# Designing a nanobody against a bacterial stress-response A/B barrel protein

This site asks a binder to cover hydrophobic side chains while accommodating the amides and acids beside them, polar groups that are costly to remove from water without a new partner. It spans helix and strand on a bacterial stress-response A/B barrel domain-containing protein.

Target sequence: MRYICALLLASLLAGCATTQTKQPPKENAMIVHSVFFKLKHDKGSPAETGFLEKAAGLASIPGVGNFQVLKETSPKNHFAFGLSMEFADQAAYDGYNNHPEHVAFVQDIWLNEVEDFQEIDYVPLVK

Starting nanobody: EVQLVESGGGLVQAGGSLRLSCVASGIITDSNQMAWYRQPPGNERDWVATILNVVTKYADSVKGRFTVSRDNAKNTLYLQMNSLEPEDTATYYCWDNYRKIWGQGTLVTVSS

Structure prediction before any mutation:
Amino acid sequence: MRYICALLLASLLAGCATTQTKQPPKENAMIVHSVFFKLKHDKGSPAETGFLEKAAGLASIPGVGNFQVLKETSPKNHFAFGLSMEFADQAAYDGYNNHPEHVAFVQDIWLNEVEDFQEIDYVPLVK
Amino acid sequence: EVQLVESGGGLVQAGGSLRLSCVASGIITDSNQMAWYRQPPGNERDWVATILNVVTKYADSVKGRFTVSRDNAKNTLYLQMNSLEPEDTATYYCWDNYRKIWGQGTLVTVSS
Repeated sequence: MRYICALLLASLLAGCATTQTKQPPKENAMIVHSVFFKLKHDKGSPAETGFLEKAAGLASIPGVGNFQVLKETSPKNHFAFGLSMEFADQAAYDGYNNHPEHVAFVQDIWLNEVEDFQEIDYVPLVK
Repeated sequence: EVQLVESGGGLVQAGGSLRLSCVASGIITDSNQMAWYRQPPGNERDWVATILNVVTKYADSVKGRFTVSRDNAKNTLYLQMNSLEPEDTATYYCWDNYRKIWGQGTLVTVSS
């Protein structure tokens, strides 16, 4: 195959090699998983703190990145808290969802103690 | 406005099976906590089963006999009811915890 790089004289072809002006589309996109929630527990109670500590334990599940437990600062809704985390791809996210520690947390803690919540998942629109 | 419509109720003999469906007019996802409740004649509405993501949870009276599931592509929640007993006679309601909405209910009558 003939080299067409614009580099040297031939760099034309090297220039063509450097013409990777567009990277191929990523097959796997990072996923940002966001959860906003209101607890059944009284504000400031030990049970509220206990829940947040148990939720923080989810950070140790393989594949979880940039995990945060968040507190709402603006009174625009009734979700006092949030969780934010990142997954390298859908396989990592599915692994998290099916992980025994996550399943137990949802079954034994979340379903009992959360009054209301919403989830939104994102991928970066542009790198 | 999203609506929930239950179907699949009817008259069945004890020991029989029914599958209830709850079709949502809007999108449902694994993130939607959804549930089945039932109201026996002259009684309060009782919790039956809950589904959230891959997790299901059941009232003790139906464990091993009832299975909750969903098909998000069809915006549909299911309740498979096996080994039905006369005590299962009730109007069955679908509940969407995200939207805080009820379906209209579907009547199940189990004859002995």

At the outset, the nanobody's CDR2 loop lies against the target's helical residues Val103, Val106 and Leu111, while CDR1 and CDR3 reach the strand carrying Asp116, Phe117 and Glu119. All structures and binding changes here are computed from modelled interfaces, not measured. Each variant is made from, and compared with, the current lead, initially the starting nanobody.

## 1. Val54Thr

Binder Val54, in CDR2, only grazes target Asn97, Asn98 and Val103. Threonine keeps the branched shape but exchanges a methyl for a hydroxyl. The variant is a poorer predicted binder, and its position on the target is uncertain. Nonpolar character may matter here even though the contact is light.

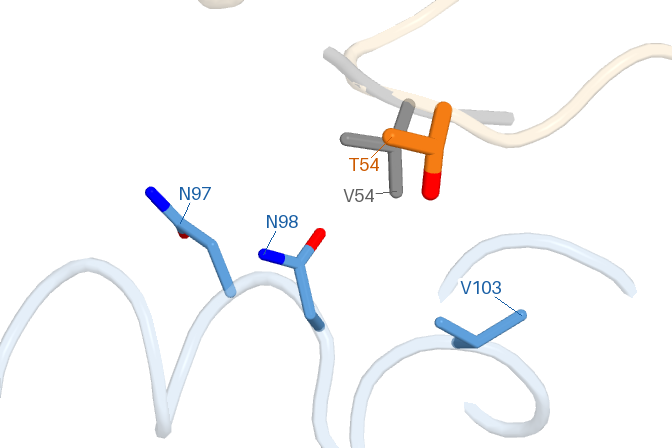
Val54Thr, with the old side chain in gray, the new one in orange, and target Asn97, Asn98 and Val103 in blue. These views use one predicted model apiece and draw its polar contacts as dashes; some don't hold up in repeat predictions, and the text doesn't count them.

## 2. Gln33Trp

In CDR1, binder Gln33 rests against target Leu111 and Phe117. Replacing it with tryptophan is predicted to be deleterious, and no reliable pose emerges. Although the neighbors are hydrophobic, a rigid indole may not fit where a slender, flexible glutamine does.

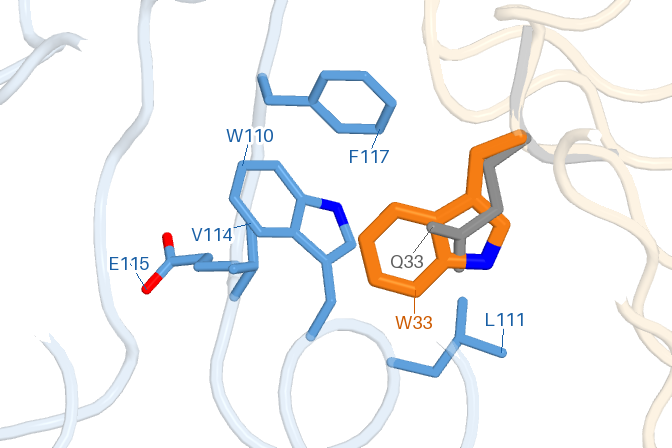
Gln33Trp beside target Trp110, Leu111 and Phe117.

## 3. Lys100Tyr

Binder Lys100, in CDR3, forms a salt bridge with target Asp116. Tyrosine in its place gives a far poorer predicted binder that cannot be placed with confidence. Losing the positive charge beside an acidic strand is a plausible cause, as is the ring's bulk.

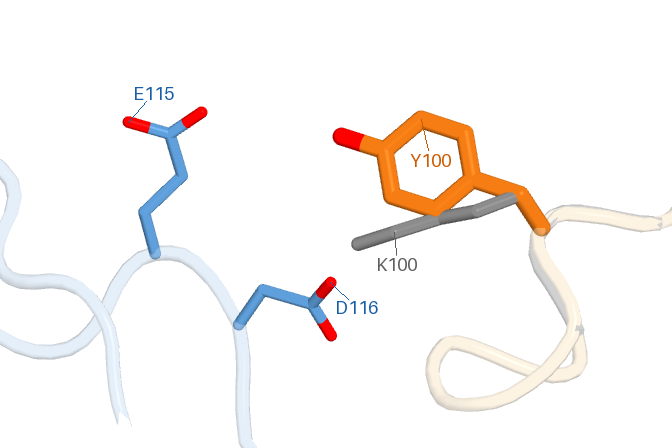
Lys100Tyr laid onto the earlier design's pose, with target Glu115 and Asp116.

## 4. Tyr98Asn

Binder Tyr98, also in CDR3, leans on target Gln118. The mutation to the smaller asparagine is predicted to be beneficial, and this variant becomes the current lead.

Binder Asn98 sits against target Phe117, and the wider interface adjusts. Binder Gln33 and Asn53 gain hydrogen bonds to target Trp110 and the target Asn97 backbone, respectively, and binder Val54 meets target Val103. Meanwhile, binder Ser31 leaves target Glu119, and binder Leu52 leaves target Phe117. A compact polar residue probably lets CDR3 settle more comfortably along the strand.

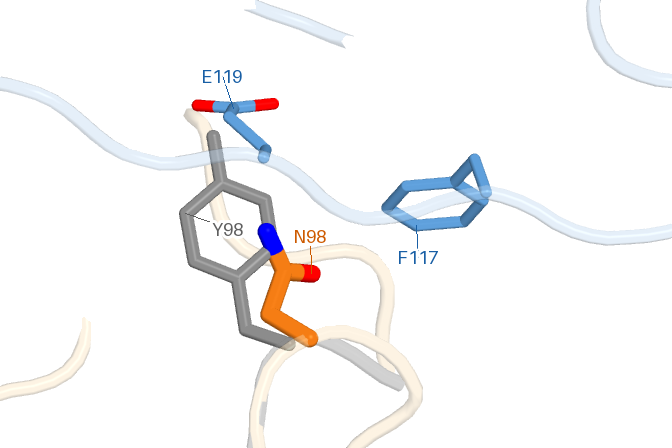
Tyr98Asn with target Phe117 and Glu119, the old binder laid onto the new pose.

## 5. Lys57Asp

In the current lead, Lys57 of CDR2 lies against target Leu111. Aspartate shortens the side chain and reverses its charge. The mutation is predicted to be neutral and is not kept.

Binder Asp57 only brushes target Gln107 and Leu111. The contacts recently gained by binder Gln33, Asn53 and Val54 disappear, while binder Ser31, Thr50 and Leu52 meet target Glu119, Leu111 and Phe117, respectively. These shifts may cancel, and the positive charge appears dispensable.

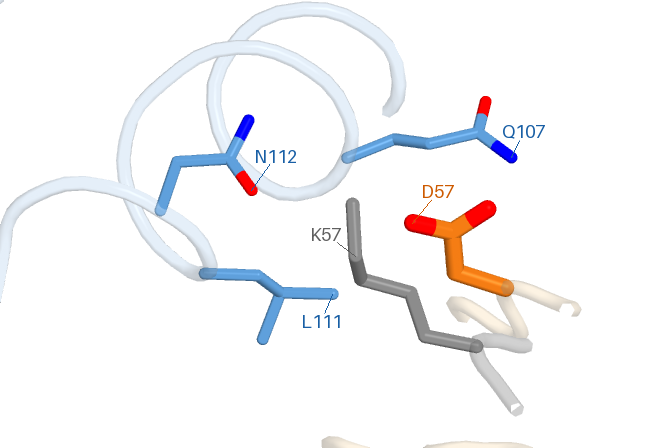
Lys57Asp near target Gln107, Leu111 and Asn112.

## 6. Asn98Met

Binder Asn98, which touches target Phe117, becomes a longer, nonpolar methionine. The result is a poorer predicted binder. Methionine finds no lasting partner, and binder Gln33, Asn53 and Val54 lose their gains from variant 4, though Ser31 and Leu52 return to the target strand. Hydrophobicity alone seems insufficient to hold this position against the phenylalanine.

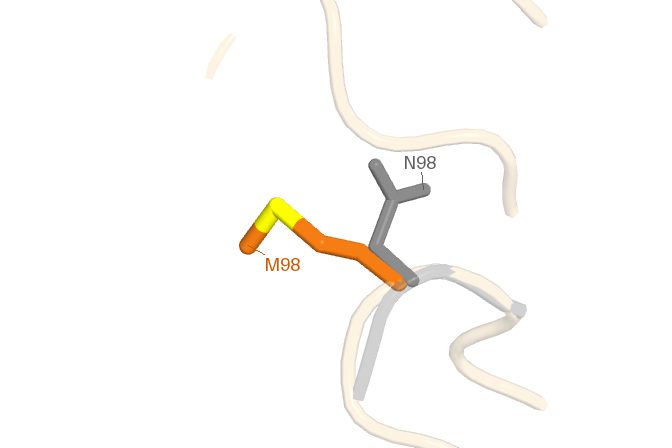
Asn98Met, the old binder laid onto the new pose, with no target residue close enough to draw.

## 7. Lys100Arg

Binder Lys100 now pairs with target Asp116 and hydrogen-bonds to the target Phe117 backbone. Arginine, which carries the same charge on a broader group, is predicted to be deleterious. Both interactions persist, so the contacts do not explain the loss. Together with the tyrosine result, this suggests that shape matters as well as charge.

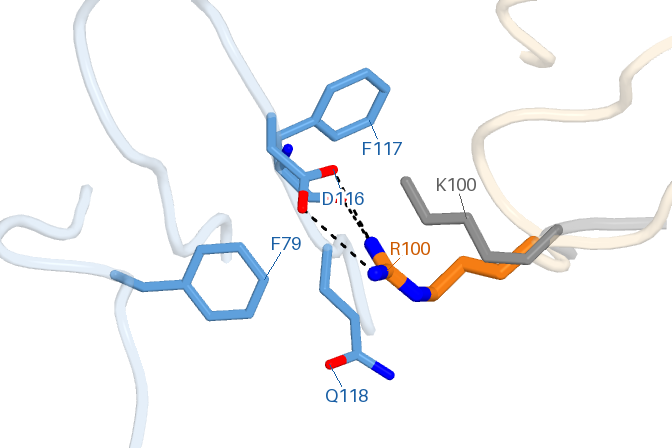
Lys100Arg among target Phe79, Asp116, Phe117 and Gln118.

## 8. Asn97Lys

The binder's own Asn97, in CDR3, contacts target Phe117. With lysine here, predicted binding is essentially unchanged, and asparagine stays.

The lysine hydrogen-bonds to the target Glu115 backbone. Binder Ser31 and Leu52 regain target Glu119 and Phe117, while binder Gln33, Asn53 and Val54 give up their gains from variant 4. This looks like an even trade of helix contacts for strand contacts.

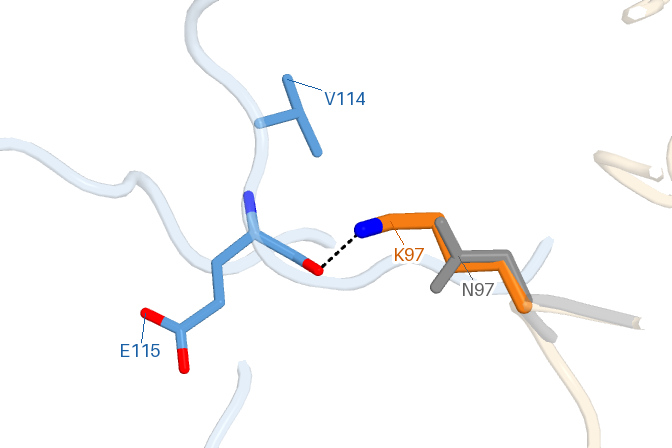
Asn97Lys with target Val114 and Glu115, the old binder laid onto the new pose.

## 9. Asn98Glu

Glutamate replaces binder Asn98, putting an acid where an amide meets target Phe117. This variant is a poorer predicted binder. Like methionine, glutamate makes no consistent contact, and the surrounding interface shifts in the same way. The acidic strand may repel it, but the shared pattern points more simply to excess length.

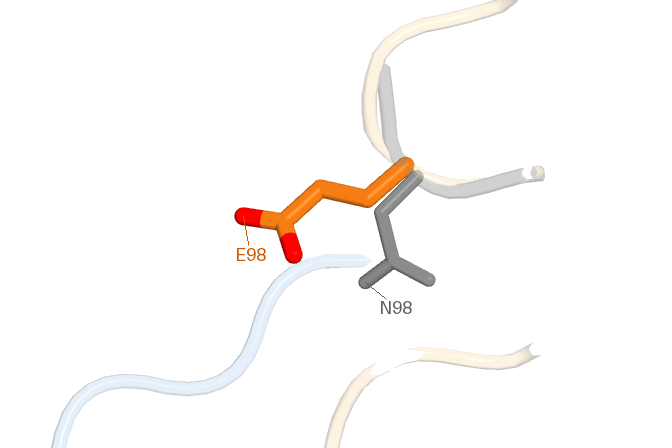
Asn98Glu, the old binder laid onto the new pose, with no target residue near enough to show.

## 10. Asp30Thr

Binder Asp30, in CDR1, makes only glancing contact with target Asn98. Substituting an uncharged threonine is predicted to be neutral, so the current lead stands. Threonine hydrogen-bonds to target Asn97, and binder Asn53 gains a bond to target Asn98. Such bonds may do little more than replace those made with water.

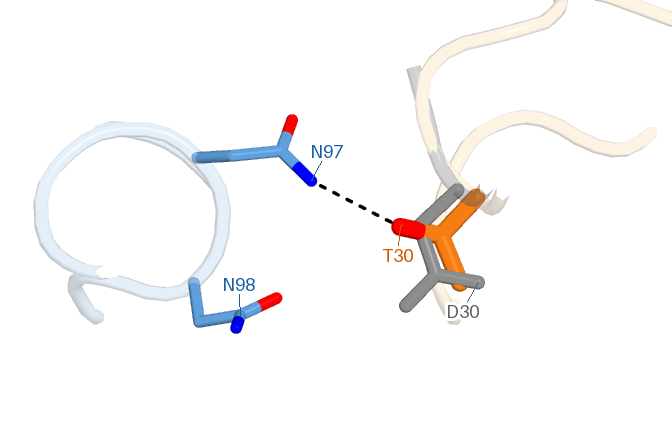
Asp30Thr beside target Asn97 and Asn98.

## 11. Val55Gln

Binder Val55, in CDR2, nestles among target Val106, Gln107 and Leu111. The mutation to glutamine is predicted to be strongly deleterious, leaving no trustworthy pose. This helical patch probably needs a compact hydrophobe, and a longer amide could both crowd it and bury unpaired polar atoms.

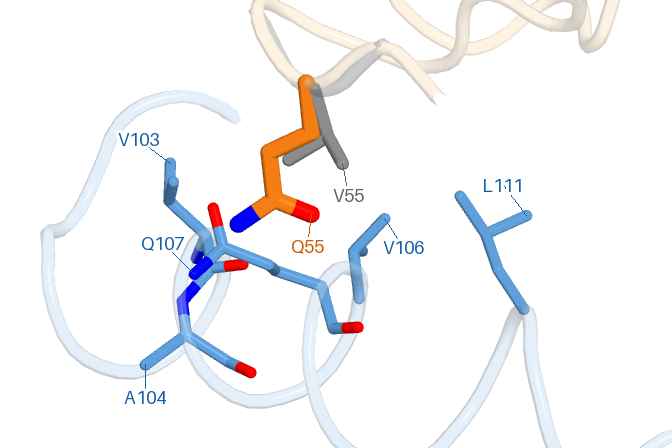
Val55Gln laid onto the earlier design's pose, with target Val103, Val106, Gln107 and Leu111.

## 12. Asn53Ile

Binder Asn53, in CDR2, lies against target Asn97 and hydrogen-bonds to its backbone. Isoleucine is of similar size, but branched and nonpolar. It yields a much poorer predicted binder whose placement is unresolved. The likely problem is a side chain unable to hydrogen-bond in polar surroundings, though branching could also strain the loop.

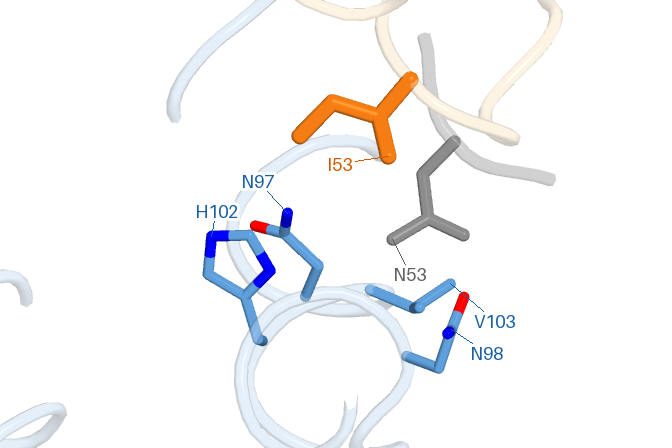
Asn53Ile near target Asn97, Asn98, His102 and Val103.

## 13. Asn53His

The same binder asparagine, bonded to the target Asn97 backbone, becomes histidine, whose ring can donate and accept hydrogen bonds. This variant is a better predicted binder and takes over as the current lead.

Binder His53 touches and hydrogen-bonds to target Glu119, as does binder Ser31, and binder Leu52 returns to target Phe117. In exchange, binder Gln33 loses its bond to target Trp110, and binder Val54 and Val55 release target Val103 and Leu111, respectively. Histidine probably helps by staying polar while reaching the carboxylate, a good hydrogen-bond acceptor.

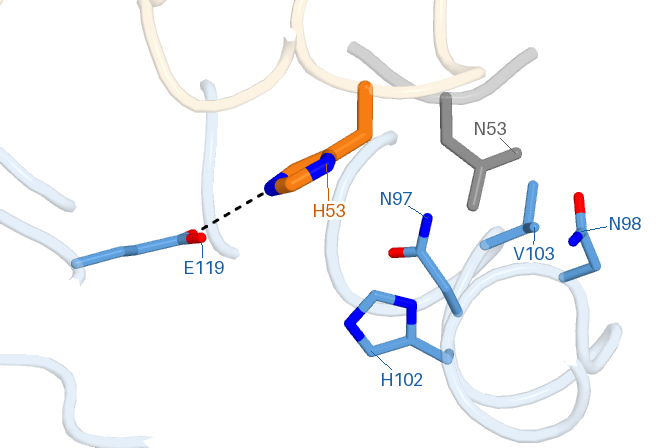
Asn53His with target Asn97, Asn98, His102, Val103 and Glu119.

## 14. Ser31Asn

Binder Ser31, in CDR1, now sits against target Glu119 and hydrogen-bonds to it. Asparagine offers a larger polar group. The mutation is predicted to be severely deleterious, and the model finds no dependable arrangement of the complex. With binder His53 engaging the same glutamate, there may be no room for the amide.

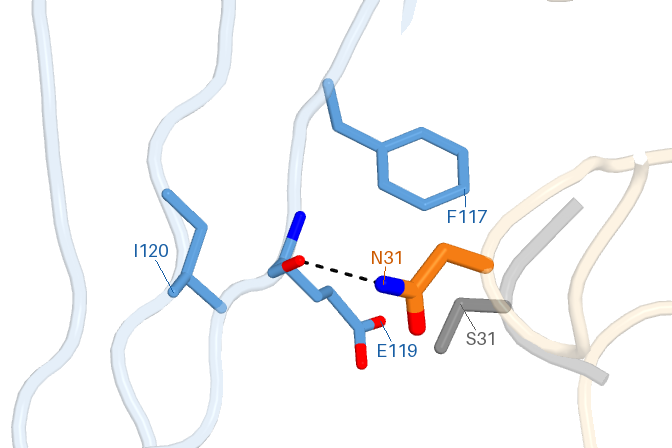
Ser31Asn beside target Phe117, Glu119 and Ile120.

## 15. Ser31Gly

Glycine removes the binder Ser31 side chain, including the hydroxyl beside target Glu119. A better predicted binder results, and it becomes the current lead.

Binder Gly31 only skims target Phe117 and Glu119, so no added contact explains the gain. Given the asparagine result, space appears more valuable here than a hydrogen bond. Glycine's backbone freedom may also let the loop relax.

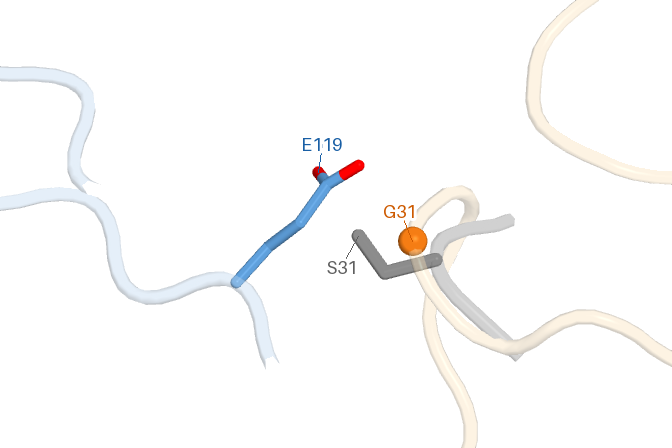
Ser31Gly next to target Glu119.

## 16. Val54Gly

In the current lead, binder Val54 rests on target Asn98. Trimming it to glycine is predicted to be deleterious. The position loses stable contact with the target, although the backbone of binder Thr56 gains a hydrogen bond to target Gln107. Since threonine also falls short here, valine's nonpolar bulk probably supports the packing or the shape of CDR2.

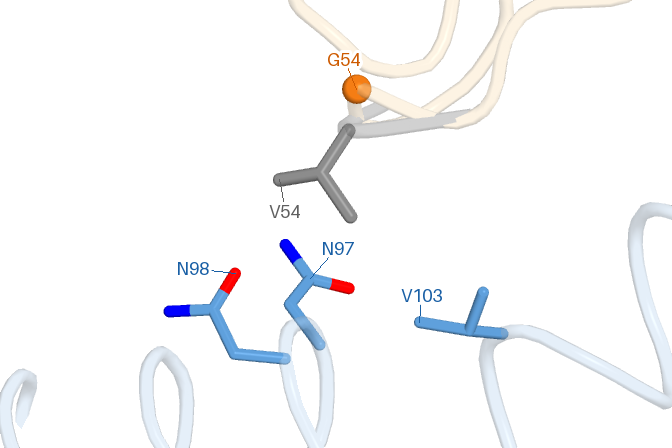
Val54Gly near target Asn97, Asn98 and Val103.

## 17. Asn98Pro

Binder Asn98 now both touches target Phe117 and hydrogen-bonds to its backbone. Proline constrains the loop and has no hydrogen-bond donor. The variant is a far poorer predicted binder. Proline contacts target Gln118 instead, as the original tyrosine does, and the lost backbone bond and altered loop geometry probably both contribute.

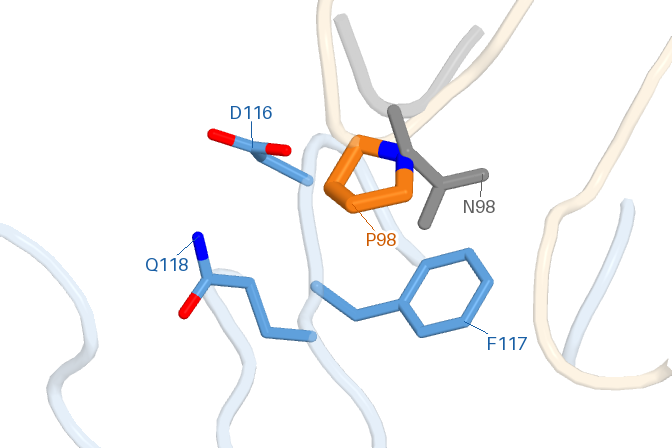
Asn98Pro with target Asp116, Phe117 and Gln118.

## 18. His53Arg

Binder His53, hydrogen-bonded to target Glu119, becomes a longer, positively charged arginine. The mutation is predicted to be neutral, and histidine is retained.

Arginine forms a salt bridge with target Glu119 and hydrogen-bonds to target Tyr93 and Asn97. Binder Lys100 trades its bond to the target Glu115 backbone for a salt bridge with target Asp116, and binder Asn98 loses its packing against target Phe117. These losses, and the cost of ordering a flexible side chain, may offset the gains.

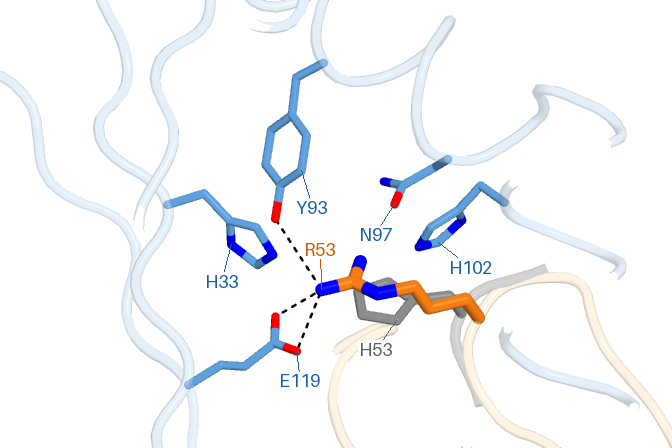
His53Arg among target His33, Tyr93, Asn97, His102 and Glu119.

## The final design and what the target favors

The best design is variant 15, which carries Ser31Gly/Asn53His/Tyr98Asn. It is a far better predicted binder than the starting nanobody, and its interface is modelled with confidence.

Final sequence: EVQLVESGGGLVQAGGSLRLSCVASGIITDGNQMAWYRQPPGNERDWVATILHVVTKYADSVKGRFTVSRDNAKNTLYLQMNSLEPEDTATYYCWDNNRKIWGQGTLVTVSS

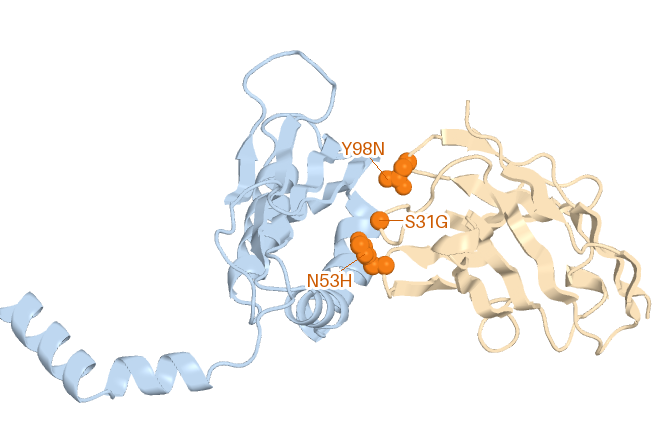
The final complex, with the target in pale blue, the binder in pale orange, and Ser31Gly/Asn53His/Tyr98Asn as orange spheres.

The predictions favor aliphatic side chains over the target's hydrophobic patch. Binder Leu52 and Val55 together cover target Val103, Val106, Leu111 and Phe117, assisted by binder Gln33 and Thr50, while binder Val54 rests on target Asn98. Both valines are best kept, and tryptophan at binder position 33 is disfavored. The roles of binder Leu52 and Thr50 are inferred from contacts alone.

Along the target's acidic strand, the predictions favor hydrogen-bond donors of suitable reach. That means histidine or arginine at binder position 53 for target Glu119, asparagine at binder position 98 for the target Phe117 backbone, and lysine at binder position 100, which in the final design meets the target Glu115 backbone. Binder position 31 does best as glycine, while positions 30 and 57 each tolerate the replacement tried.

The largest predicted penalties come from enlarging binder position 31, or from placing isoleucine at 53, glutamine at 55, proline at 98 or tyrosine at 100. Extra hydrogen bonds and salt bridges do not by themselves improve predicted binding, and seem to help only when the side chain also fits the available space.